Q: A phenylalanine sits on a loop of this target, in a site it shares with valines, a lysine and several glutamates. The protein is a STAS/SEC14 domain-containing protein from Cytophagales.

Its sequence is: MAGSYQVNHIENQKGNYIKVEMKGFLVLEKYQPCWLEVLDLIEKNQTNKLLVDMSQSKVIAEENRDWLKEVYFPKAYQVSNAKFFKVARIVAEDIYNQMSLKQLDTMRNEGDYSEESKNFKTEDEALNWLLA

The starting minibinder, 69 residues long, is: SEERRRKFERGIAETTLFVKSFKPDADPEEVREDSEDFVFVLARHFPREDLAELVALLERLLAVHAASQ

Predicted complex (target, then binder):
């Protein structure tokens, strides 16, 4: 199956968050709509907690990482009243996604806005931390 | 040039990581579809000679992955 994504705003008793699910290899033309949906949800709901399930995804292409740095991150902080995000990522146990995420974290940390983020093996662990 | 060489080395690394990201029991059709998209992205960023080498690498790594099933 070609790369795919799903974005949902989740409301529950423990709190609200945006769940991003990515599967396979996402070319830029599919990657951009995914994160534009996230931006819309941030703006509309002012939700600043993200659960990013990357456990079934492949390496993030360099052009995708560049787009996040140049467009997504600045826009997310622009539309967010809180100017702060908490991000839990669900990652595969192998090192392939961890190397891509490390490169992305390096690019993001060059900005003026702070973000608290952490990687997890399971959704349950990620949600316990994210909604604590 | 030095910039082209560094970019090609990153291409090698990313191609290797791409293949390593497939689980041992990955659906062959998903592997094929994702690989076609990956080549599409490589073609956008590499000149013909470098692209040919990266595609050859990808094919060799995919053959090793398939044999490990």
């Amino acid at each position: 199956m070609a790369g795919s994504y799903q974005v949902n705003h989740i409301e529950n008793q423990k709190g609200n968050y945006i769940k991003v699910e990515m599967k396979g290899f996402l070319v830029l033309e599919k990657y951009q709509p995914c994160w534009l949906e996230v931006l819309d949800l941030i703006e509309k709901n002012q939700t600043n907690k993200l659960l990013v399930d990357m456990s079934q995804s492949k390496v993030i292409a360099e052009e995708n990482r560049d787009w996040l740095k140049e467009v997504y991150f600045p826009k997310a902080y622009q539309v967010s009243n809180a100017k702060f995000f908490k991000v839990a990522r669900i990652v595969a146990e192998d090192i392939y996604n961890q190397m891509s995420l490390k490169q992305l974290d390096t690019m993001r940390n060059e900005g003026d806005y702070s973000e608290e983020s952490k990687n997890f093996k399971t959704e349950d662990e990620a949600l316990n931390w994210l909604l604590a | 040039s030095e910039e082209r060489r560094r970019k090609f080395e990153r291409g090698i690394a990313e191609t290797t990581l791409f293949v390593k990201s497939f689980k041992p029991d990955a659906d062959p059709e998903e592997v094929r579809e994702d690989s076609e998209d990956f080549v599409f992205v490589l073609a956008r960023h590499f000149p013909r000679e470098d692209l040919a080498e990266l595609v050859a690498l990808l094919e060799r790594l995919l053959a090793v992955h398939a044999a490990s099933q």

How do the two meet?

A: Binder Phe18, on helix 1, and Asp34, Asp37, Phe38 and Val41, on helix 2, surround that phenylalanine, target Phe25. Binder Arg10 and Arg44 pair with target glutamates. All structures and outcomes here come from comparing computer predictions, not from measurement. Substitutions are in the binder, and each mutant is judged against the template, the best design so far.

Q: What does R10K/L17D/K23D do?

A: Computed binding goes down. In the template, Arg10 pairs with target Glu62, Leu17 rests on target Tyr96 and Met99, and the binder's loop residue Lys23 only grazes the surface. The mutant cannot be placed reliably. A charge replacing the leucine is a plausible cause, though it is not isolated.

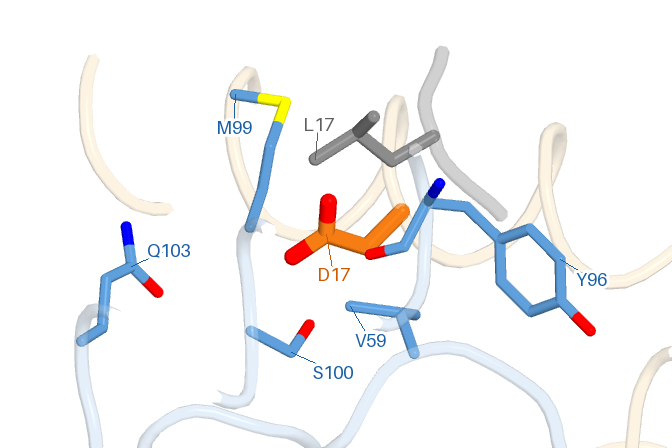
L17D overlaid on the earlier pose, with the old side chain gray, the new one orange, and target residues, including Tyr96 and Met99, blue. In every panel, a dashed line is a polar contact in that particular model; the text counts only contacts that most of the models share.

Q: And D34N alone?

A: It ranks better and becomes the template. Asn34 still lies against target Phe25 and now hydrogen-bonds to its backbone, probably because an amide can donate a hydrogen bond where a carboxylate cannot. Elsewhere, the backbone of binder Ser21 gains a bond to target Lys58, while binder Asp37 picks up target Met1 and the backbone of Ala2.

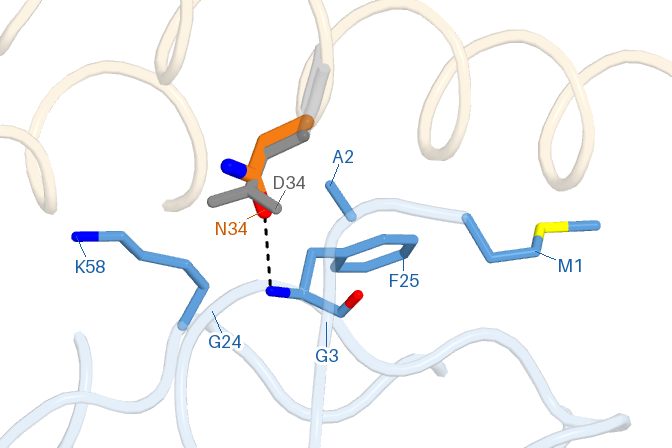
D34N beside target Ala2, Gly24, Phe25 and Lys58.

Q: How does F18L/F38V/R44A fare?

A: Predicted affinity decreases sharply, and no dependable pose emerges. In the template both phenylalanines press on target Phe25, Phe18 also meets target Val59, and Arg44 bridges to target Glu29 and Glu63. Smaller side chains presumably leave gaps, and alanine cannot form salt bridges, but these costs cannot be separated.

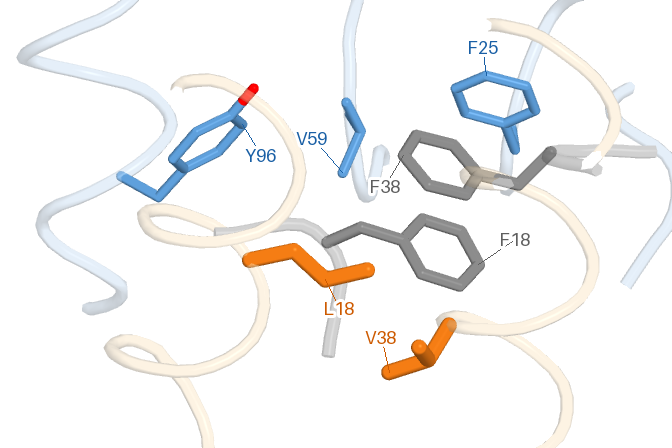
F18L and F38V with target Phe25, Val59 and Tyr96.

Q: What about L17G/F18N/D37E?

A: The calculation strongly disfavors it and leaves its position uncertain. It removes the hydrophobic side chains that helix 1 sets against target Tyr96, Phe25 and Val59, and glycine tends to loosen helices. The longer glutamate may also fit poorly where Asp37 nestles among target Met1, Phe25 and Val27.

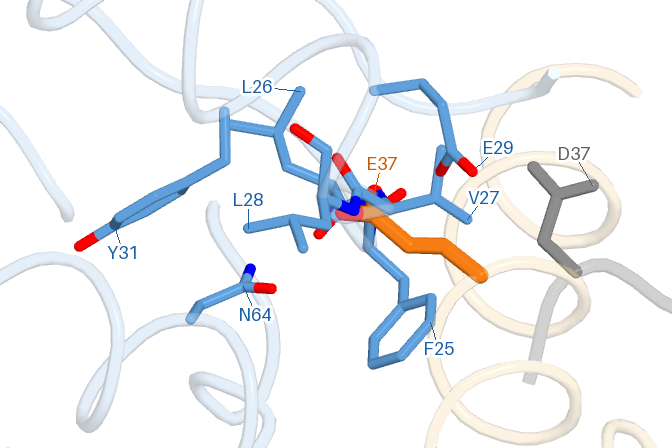
D37E superimposed on the earlier pose, near target Phe25, Val27 and Glu29.

Q: And N34D/D37E/F38V?

A: This mutant ranks far worse. All three helix 2 positions touch target Phe25 in the template. With no trustworthy pose to inspect, the inference is that losing the amide and an aromatic ring, while lengthening Asp37, spoils the fit around that loop.

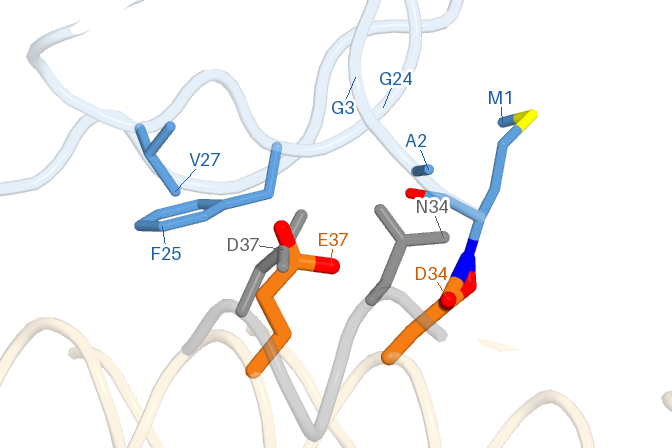
D37E and N34D with target Met1, Ala2, Phe25 and Val27.

Q: What happens with L17D/V31T/V41R?

A: Computed binding goes down steeply, without a settled pose. Val31, on helix 2, has no lasting target contact, but Val41 fits against target Phe25, Val27 and Glu63. Arginine may be too bulky there, and Asp17 puts another charge in a hydrophobic spot.

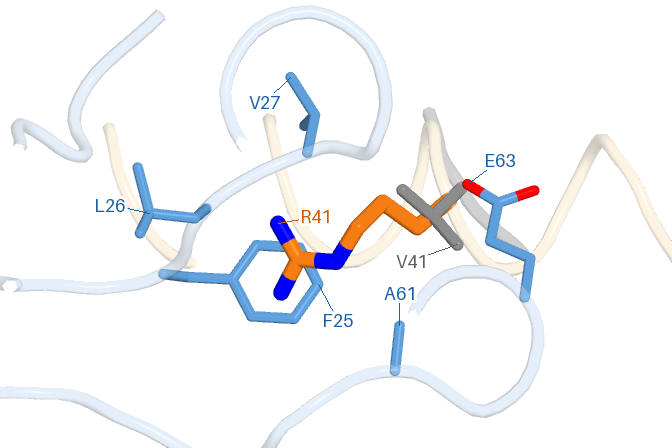
V41R laid over the earlier pose, among target Phe25, Val27 and Glu63.

Q: How about E14Y/E33M/F40Y?

A: It is predicted to bind much more weakly, and its placement is unclear. Glu14, on helix 1, sits near the like charge of target Glu62 but forms a salt bridge with target Arg65, which tyrosine cannot keep. That loss may matter most, since Glu33 and Phe40 on helix 2 only brush the target.

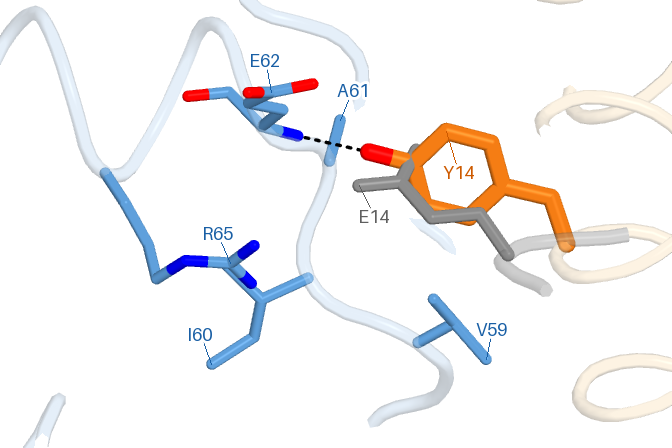
E14Y near target Val59, Glu62 and Arg65.

Q: What comes of H45N/E53R/V64A?

A: Predicted affinity increases greatly, and all three substitutions enter the template. On helix 2, Asn45 keeps the histidine's hydrogen bond to target Glu63 without its packing. Positions 53 and 64, on helix 3, have no stable target contact before or after. Meanwhile binder Lys7 gains a salt bridge to target Glu62, and binder Glu14 reaches that residue's backbone and target Val59. The binder may be seated better overall, but no single substitution can take the credit.

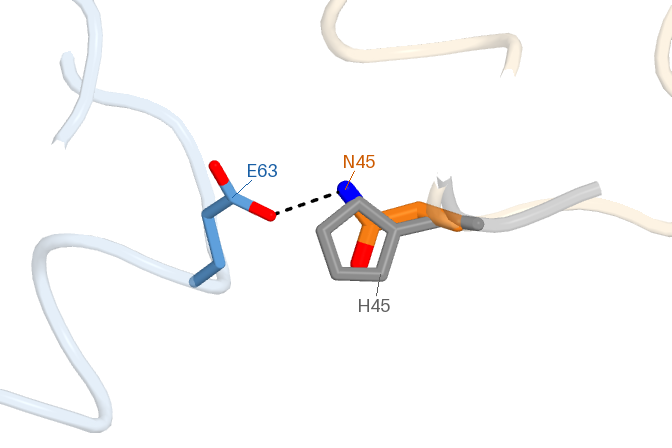
H45N facing target Glu63.

Q: And L17D/N34D/E59F?

A: It ranks far worse, with no reliable docking. Leu17, which in this template lies on target Val59, and Asn34, bonded to the target's Phe25 backbone, both become acids, probably unsuited to those partners. Binder Glu59, on helix 3, has no regular contact to lose.

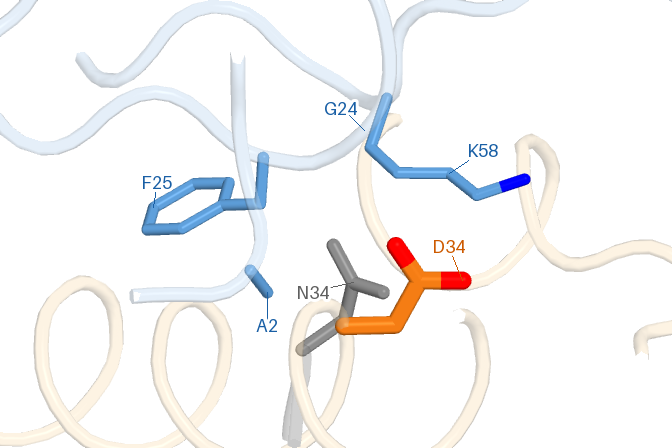
N34D mapped onto the earlier pose, by target Ala2, Phe25 and Lys58.

Q: What does K20A/V31I/A43R do?

A: Computed binding goes up, making this the new template. Lys20, on helix 1, only skims target Asp94 and Gln98, and none of the new residues touches the target consistently. The contacts do not explain the gain, though Ile31 and Arg43 on helix 2 might affect the binder's own fold.

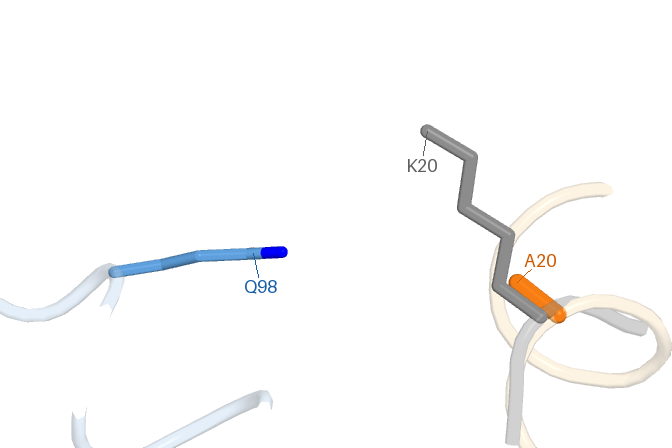
K20A with target Gln98.

Q: How does K7R/E33D/F40L compare?

A: It is disfavored by the calculation. Arg7, on helix 1, keeps the salt bridge to target Glu62, and Leu40 gives up only glancing contacts. Asp33 gains a bond to the backbone of target Met1, but binder Asp37 loses target Met1 and Ala2, and Asn34 also comes off Ala2. Asp33 may draw the target's N-terminus away from better partners.

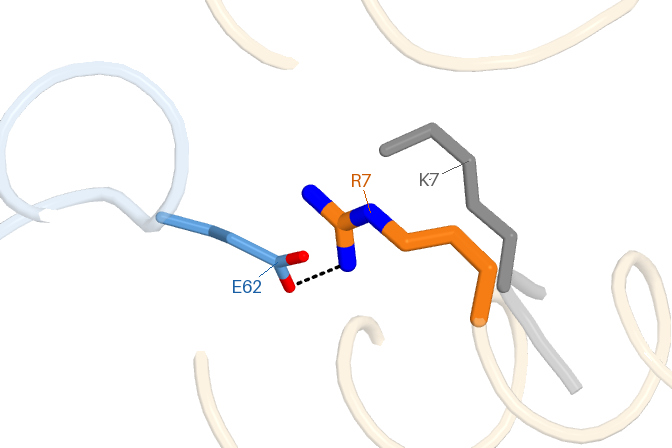
K7R next to target Glu62.

Q: And N34V by itself?

A: Predicted affinity decreases by a wide margin. Asn34 packs against target Ala2 and Phe25 and bonds to the latter's backbone, whereas valine hardly reaches either. Its branched, nonpolar side chain cannot make that bond, which suggests that this spot needs a polar group despite the neighboring ring.

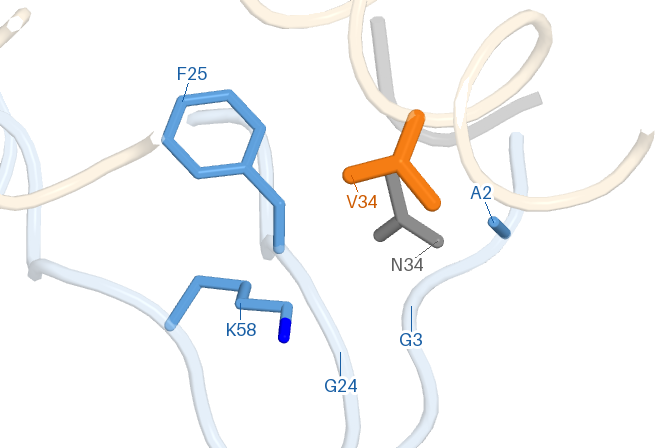
N34V among target Ala2, Phe25 and Lys58.

Q: What about N45R?

A: It ranks worse. Arg45 trades the hydrogen bond to target Glu63 for a salt bridge with target Glu62. Binder Lys7 loses its own bridge to that glutamate, and binder Asp37 slips off target Met1. The long arginine seems to compete for a partner that is already engaged.

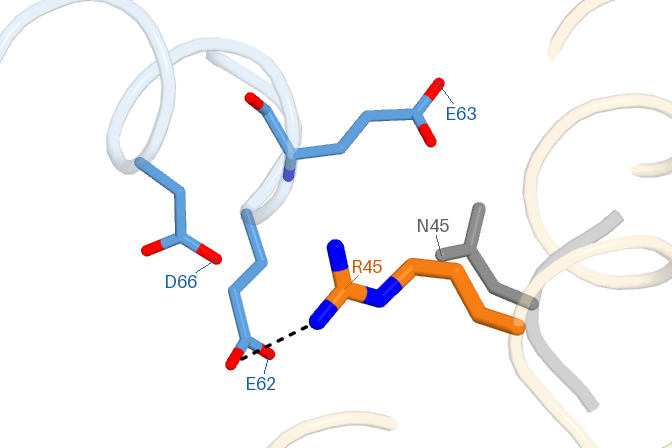
N45R with target Glu62, Glu63 and Asp66.

Q: And E33A/N34E/N45R?

A: Computed binding goes down a long way. Ala33, like the glutamate before it, just brushes target Ala2. Glu34 retains a bond to the target's Phe25 backbone and pairs with target Lys58, but binder Ser21 loses its bond to that lysine. Arg45 again replaces Lys7 at target Glu62, whose backbone bond with binder Glu14 also disappears. The drop exceeds that of N45R alone, so Glu34 probably adds a cost despite its salt bridge, although Ala33 may contribute.

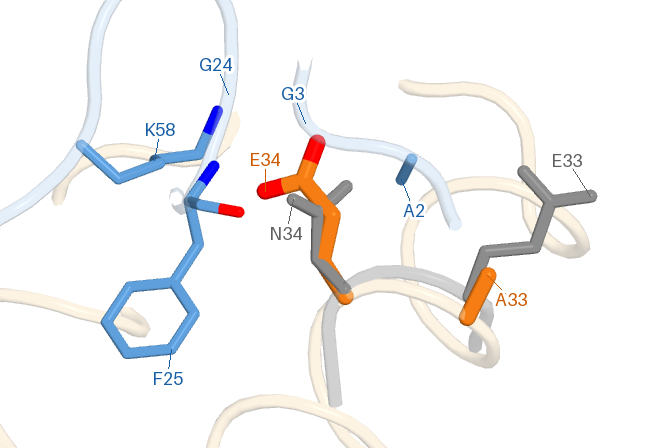
N34E and E33A beside target Ala2, Gly24, Phe25 and Lys58.

Q: What is the result of A13V/S21T/N34D?

A: The mutant is predicted to bind far more weakly and has no well-defined pose. On helix 1, Ala13 makes no persistent contact, while Ser21 sits against target Lys58, where threonine's extra methyl could crowd it. Asp34 also undoes a substitution favored on its own.

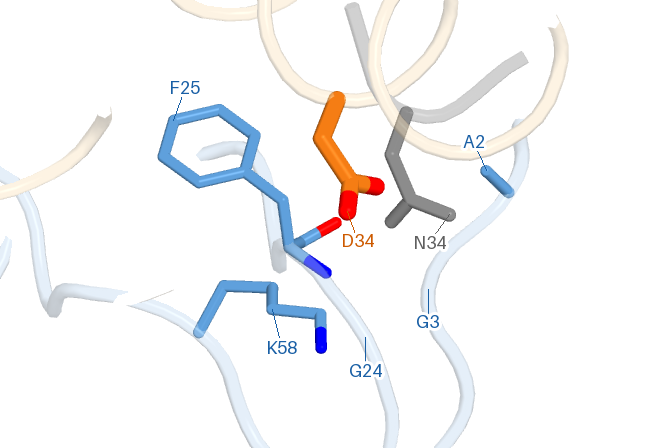
N34D set on the earlier pose, with target Gly24, Phe25 and Lys58.

Q: And L17D/N34D/F46L?

A: It is heavily disfavored, with no credible arrangement on the target. Phe46, in a binder loop, does not normally touch the target. The likelier causes are again acids replacing Leu17 at target Val59 and Asn34 at target Phe25.

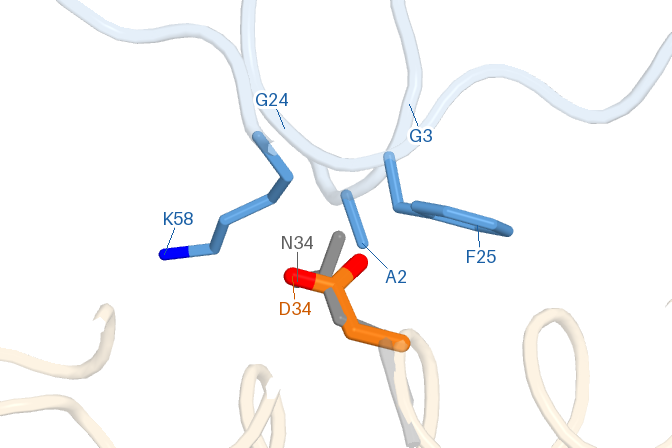
N34D near target Ala2, Gly3 and Phe25.

Q: Which design ranks best overall?

A: The one carrying K20A/V31I/D34N/A43R/H45N/E53R/V64A. It is predicted to bind far more tightly than the start, and its interface is modelled with confidence.

Its sequence is: SEERRRKFERGIAETTLFVASFKPDADPEEIRENSEDFVFVLRRNFPREDLARLVALLERLLAAHAASQ

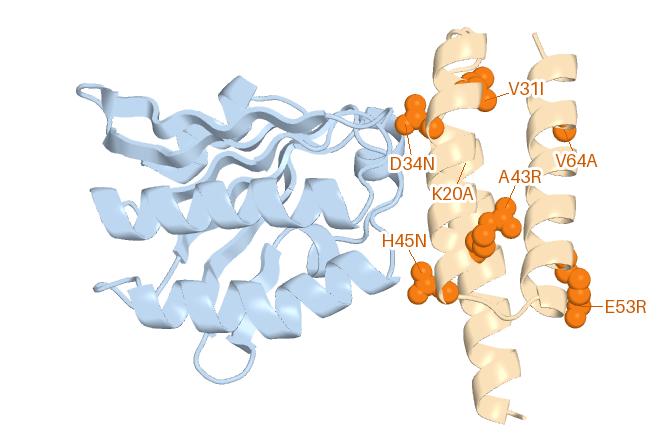
The final complex, with the target pale blue, the binder pale orange and side chains that differ from the start as orange spheres.

Q: So what does this target want from a binder?

A: The predictions favor hydrophobic cover over target Phe25, Val27 and Val59, supplied by binder Leu17, Phe18, Phe38 and Val41, although those positions change only in combined mutants. The clearest single preference is a small amide at binder position 34, bonding to the target's Phe25 backbone. Nearby, the short Asp37 holds the target's N-terminus and Ser21 meets target Lys58.

Around that core, they favor matched polar partners: binder Lys7 and Arg10 for target Glu62, binder Glu14 for target Arg65, binder Arg44 for target Glu29 and Glu63, and a compact Asn45 also for Glu63. They argue against aspartate or valine at position 34 and arginine at 45. Less directly, they discourage charges at 17 or 41, shrinking the aromatics at 18 and 38, lengthening Asp37, and adding contacts that displace existing ones.